Target, a MarR family DNA-binding transcriptional regulator from Acidobacteriaceae: MAVLTKKQKTVHAKPERLAELAEFRFRLRRFLGFSETAAEAAGISAQQYQLLQVVAAVPEGSECSISYLAQRMLLRHNSAVELVDRAERSGLVRRVADVADHRRSLVEVTEQGNRVLTTLVEAHLAEIETEGPELLHALQQLISGRQSGKRNGTR

Starting design, a 66-residue minibinder: DPQRVFRRAERQYKFFMSKVEKGKLPDPDLREVPKQFVIGMLNKAKAKGMNVEEASRYIREAEAVQ

The site is helical and spans target residues R30 to A42 and Q112 to E131. Binder helix 1 initially packs on target F34 and A123 and forms salt bridges with E122 and E127, while helix 2 rests mainly on T37 to A42 and R115 to A123. All structures and effects on binding are a model's estimates, and none has been measured.

## Variant 1

Q36H/M41Q/K44Y leaves the design a much weaker binder in the prediction. In helix 2, Q36 only grazes target A41, M41 packs on target T37 and A41, and K44 lies along both while pairing with target E40. The edits put a polar amide at a packing position and remove that charge pair, but the variant cannot be placed reliably, and no single edit can be blamed.

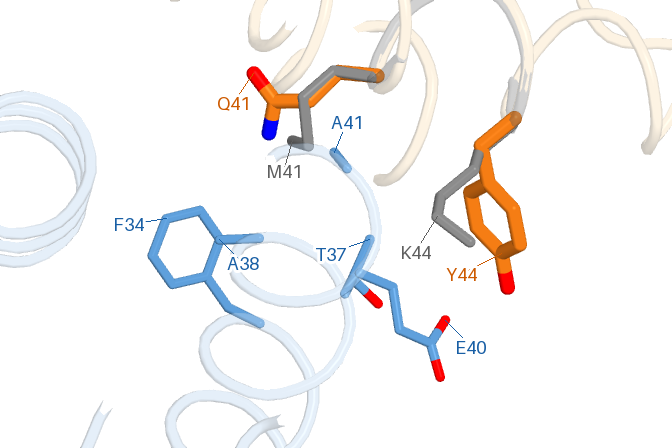
M41Q/K44Y laid onto the earlier pose near target T37, E40 and A41, with old side chains gray, new ones orange and target residues blue. Each close-up shows one of several predicted models, with close polar atoms joined by dashes; the text follows the consensus of the predictions, so the two can differ.

## Variant 2

It would seem that G40I leaves predicted affinity far lower. Binder G40, in helix 2, just brushes target A41, and with isoleucine there the model finds no dependable pose. A bulky, branched side chain probably lacks room where the helices approach.

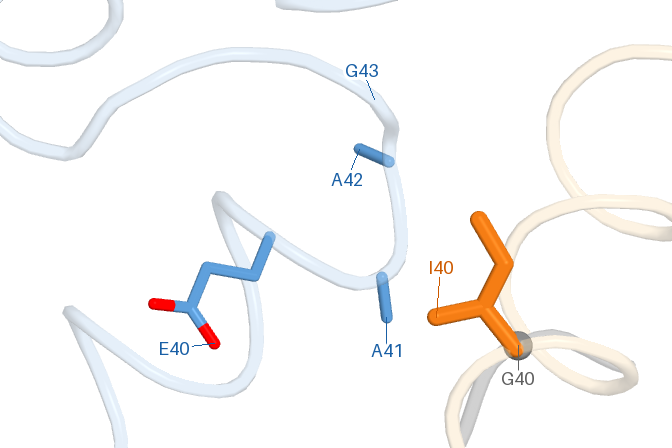
G40I laid onto the earlier pose beside target E40, A41 and A42.

## Variant 3

For P34T, the computed verdict is improved binding, and the edit is kept. The helix 2 proline hardly reaches target T119, whereas threonine packs on it and forms a hydrogen bond. Binder D29 and L30 also settle against target R115, and binder R8 hydrogen-bonds to the backbone of target R30. The new hydroxyl, and perhaps a more regular helix without proline, could explain the gain.

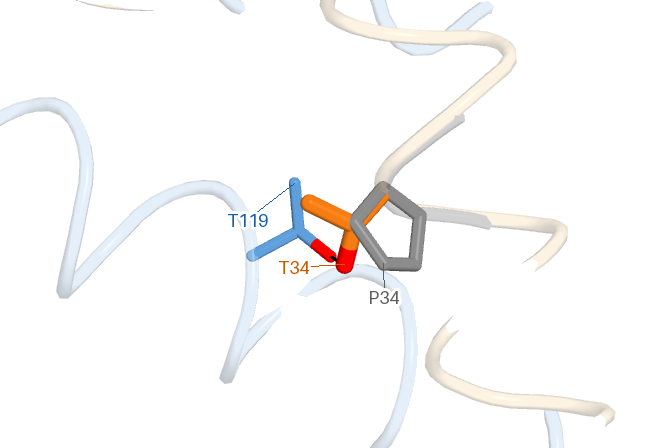
P34T beside target T119.

## Variant 4

Predicted affinity after R8E/K44I stands above that of the best design so far, and both edits are carried forward. In helix 1, E8 still packs on target F34, but loses arginine's hydrogen bond to the target R30 backbone and faces target E127 with a like charge instead of a salt bridge. I44 gives up the salt bridge to target E40 but keeps the packing on T37, E40 and A41. Nonpolar packing may matter more here than these charge pairs, though the edits are not separated.

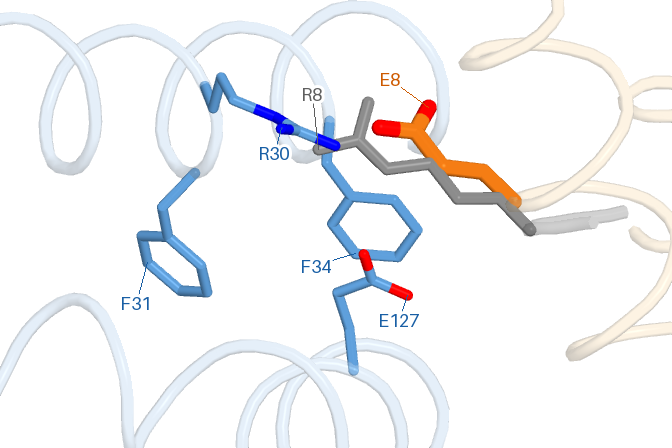
R8E among target R30, F34 and E127.

## Variant 5

When E8P/K19R/D29A is introduced, modelled binding improves, and all three edits are retained. P8 keeps the packing on target F34 without placing a negative charge near E127. In helix 1, R19 scarcely meets target E122, with which lysine formed a salt bridge; in helix 2, A29 packs on target R115 as aspartate did. Binder R7 also ceases to crowd the like-charged target R30. Less repulsion is a plausible reason for the gain, which cannot be assigned to one edit.

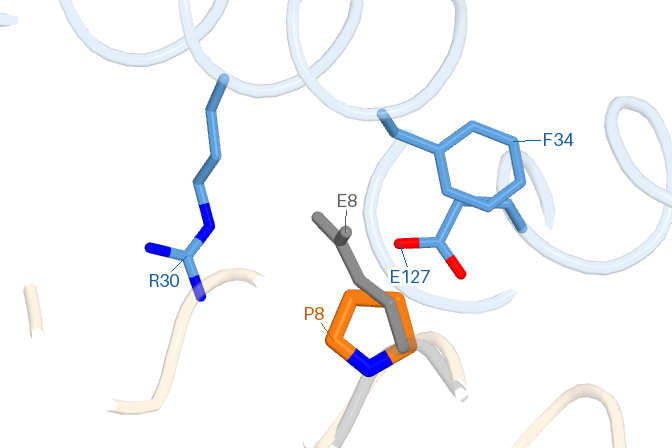
E8P near target R30, F34 and E127.

## Variant 6

Modelling Q12W/V33I suggests much poorer binding. Q12, in helix 1, packs on target F34 and A123 and hydrogen-bonds to the A123 backbone, while V33, in helix 2, packs on target R115 and V116. Both replacements are larger and may overfill their sites, but the variant yields no trustworthy pose to show this.

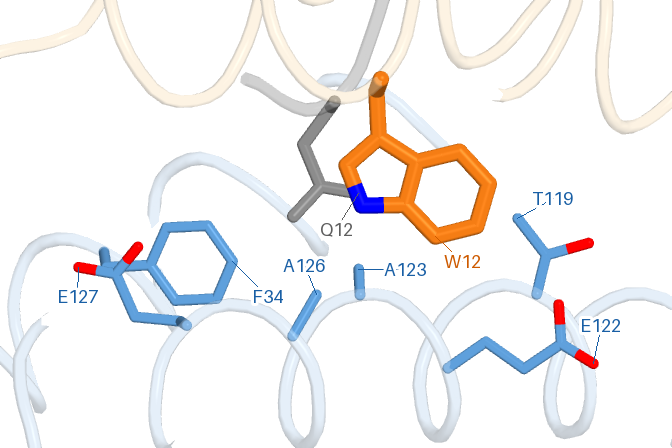
Q12W with target F34, A123 and E127.

## Variant 7

Q36G leaves the design about as good a binder in the model and is not adopted. Glycine, like glutamine, only skims target A41, so this side chain appears to contribute little.

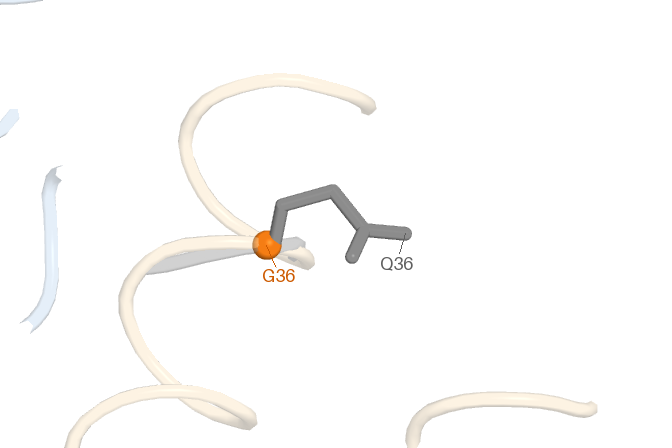
Q36G, with no target residue close enough to draw.

## Variant 8

F37M seems to leave predicted affinity about where it was, and phenylalanine stays. From helix 2, its ring fills a largely nonpolar patch formed by target A38, A41, A42, T119, L120 and A123. Methionine misses A38 and L120, but binder M41 picks up target T37 and A38, which may compensate.

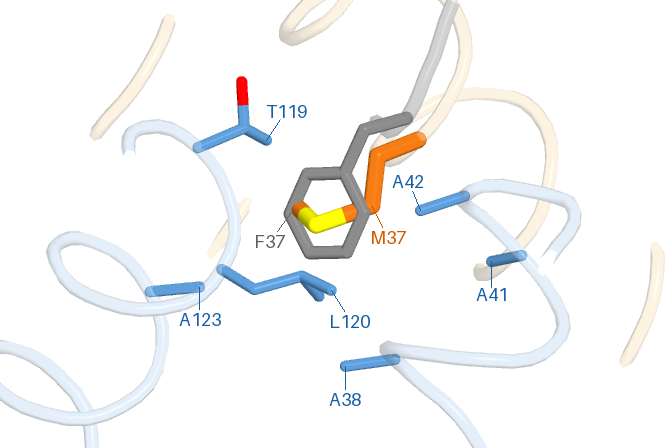
F37M against target A38, A41, A42, T119, L120 and A123.

## Variant 9

For R11Y/F37Y/M41L, the computed verdict is much worse binding. In helix 1, R11 forms salt bridges with target E127 and E131 and packs on T130, whereas Y11 makes no lasting contact. Y37 keeps phenylalanine's partners but brings a hydroxyl into nonpolar surroundings, and L41 retains target A41 while losing target F34. Removing the arginine is a likely cost, although any of the edits could contribute.

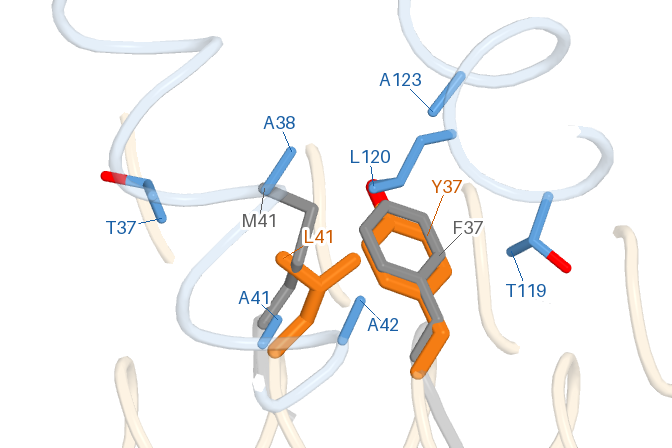
F37Y/M41L near target A38, A41, T119 and L120.

## Variant 10

Predicted affinity after Q36S stands roughly level with that of the best design so far, which is unchanged. Serine also makes only glancing contact with target A41, again suggesting that this position matters little.

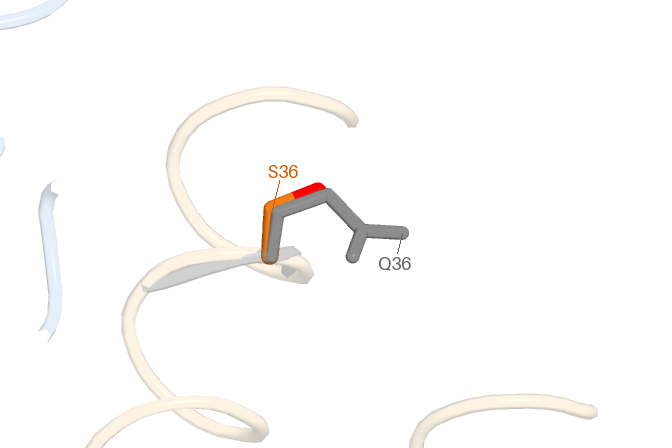
Q36S, with no target residue near enough to be shown.

## Variant 11

When V33F/I44K is introduced, modelled binding declines. F33 keeps target R115 and V116 and extends to A42 and T119. K44 regains the salt bridge with target E40 but lacks isoleucine's packing on T37 and A41. Added contacts evidently do not ensure a gain: the ring may be too bulky, the lost packing may be costly, or both.

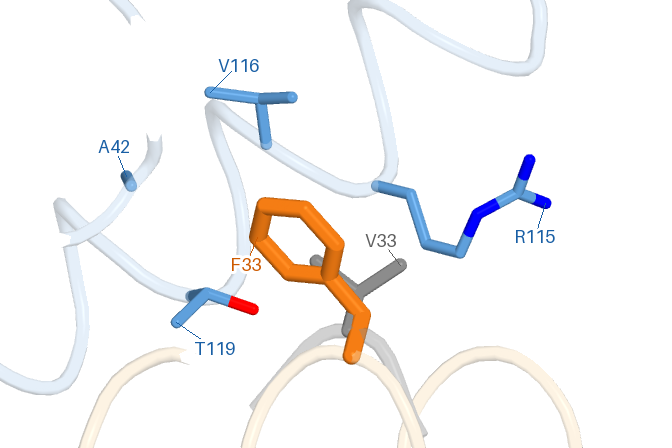
V33F among target A42, R115, V116 and T119.

## Variant 12

Modelling Q12H/L30F suggests poorer binding. H12 still packs on target A123, but loses the backbone hydrogen bond and the contact with target F34. In helix 2, F30 adds target T119 to leucine's partners, R115 and T118. Binder F15 leaves target A126 and binder M41 leaves target F34, and a salt bridge between binder R19 and target E122 apparently does not make up for the losses.

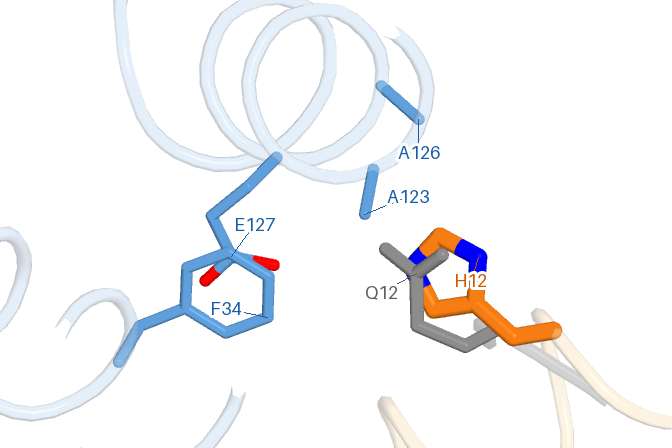
Q12H near target F34, A123 and E127.

## Variant 13

L30M leaves the design a weaker binder in the prediction. Methionine keeps target R115 and T118 and, like phenylalanine, reaches T119. Binder T34 loses its packing on T119, and binder Q12 its packing on target F34. A longer side chain here may intrude on the threonine's place.

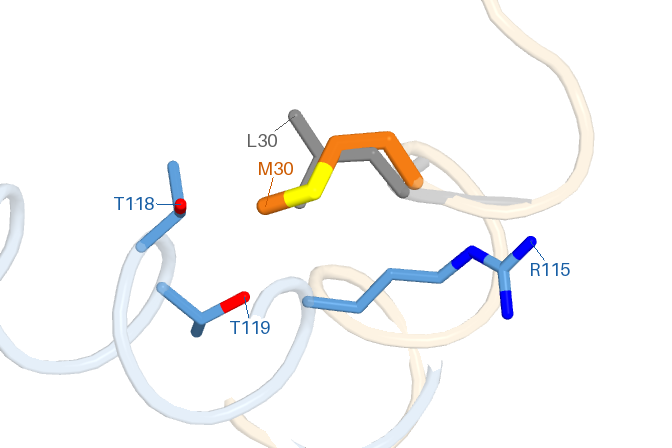
L30M against target R115, T118 and T119.

## Variant 14

It would seem that D1E/V33E/F37V leaves predicted affinity far lower. The terminal residue loses only a marginal contact with target R30. E33 abandons target R115 and V116 for T119, and V37 reaches only A42 and T119 of the patch that phenylalanine filled. Binder A29 and L30 also come away from target R115. A charge at one nonpolar position and an undersized residue at another probably loosen helix 2, though their shares are unknown.

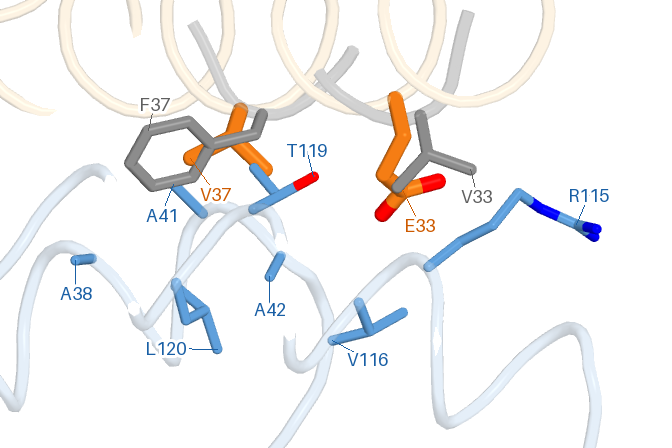
V33E/F37V near target A42, R115, V116 and T119.

## Variant 15

For Q12F, the computed verdict is much worse binding. Phenylalanine packs on target A123 but cannot hydrogen-bond to its backbone through the side chain, and it loses target F34. As with histidine, binder F15 leaves target A126 and binder M41 leaves target F34. This single edit suggests that glutamine's slim shape and amide suit the position better than a ring, consistent with both earlier variants there.

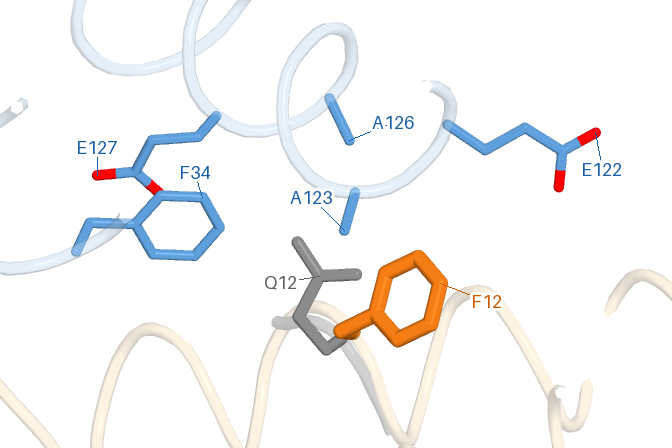
Q12F among target F34, A123 and A126.

## Variant 16

Predicted affinity after M50E stands above that of the best design so far, and the edit is kept. Neither methionine nor glutamate at this loop position makes a persistent target contact. Binder V5 newly packs on target T37, but the contacts do not explain how the edit brings about the gain.

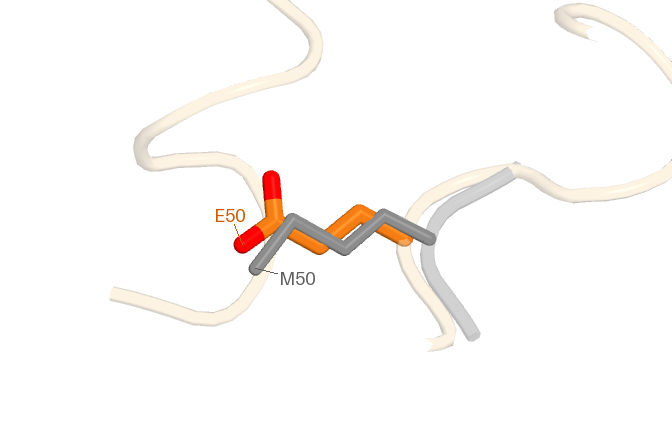
M50E, with no target residue within drawing range.

## Final design

The best design overall is variant 16, which carries R8P/K19R/D29A/P34T/K44I/M50E. It has a confidently modelled interface and is predicted to bind far better than the starting design.

Final sequence: DPQRVFRPAERQYKFFMSRVEKGKLPDPALREVTKQFVIGMLNIAKAKGENVEEASRYIREAEAVQ

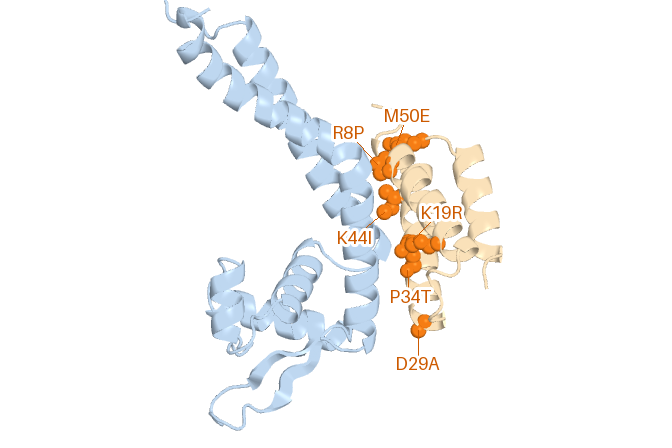
The whole final complex, with the target pale blue, the binder pale orange and side chains that differ from the start as orange spheres.

On helix 2, the predictions favor a large hydrophobic residue at binder position 37, phenylalanine or methionine, in the patch between target A38 and L120. They favor threonine at 34 to hydrogen-bond with target T119, leucine at 30 against target R115 and T118, and the small glycine at 40. Binder V33, M41 and I44 supply the surrounding nonpolar packing, although they were only edited in combination. Position 36 tolerates glycine or serine.

On helix 1, the predictions favor glutamine at binder position 12 to hydrogen-bond with the backbone of target A123. With less certainty, they favor arginine at 11 facing target E127 and E131, and an uncharged residue such as proline at 8 on target F34. Binder F15 and V5 extend the packing, and glutamate is preferred to methionine at loop position 50 for reasons that remain unclear. The changes to avoid, by these predictions, are rings at binder position 12, longer side chains at 30, bulk at 40, and giving up nonpolar packing for charged or undersized residues along helix 2.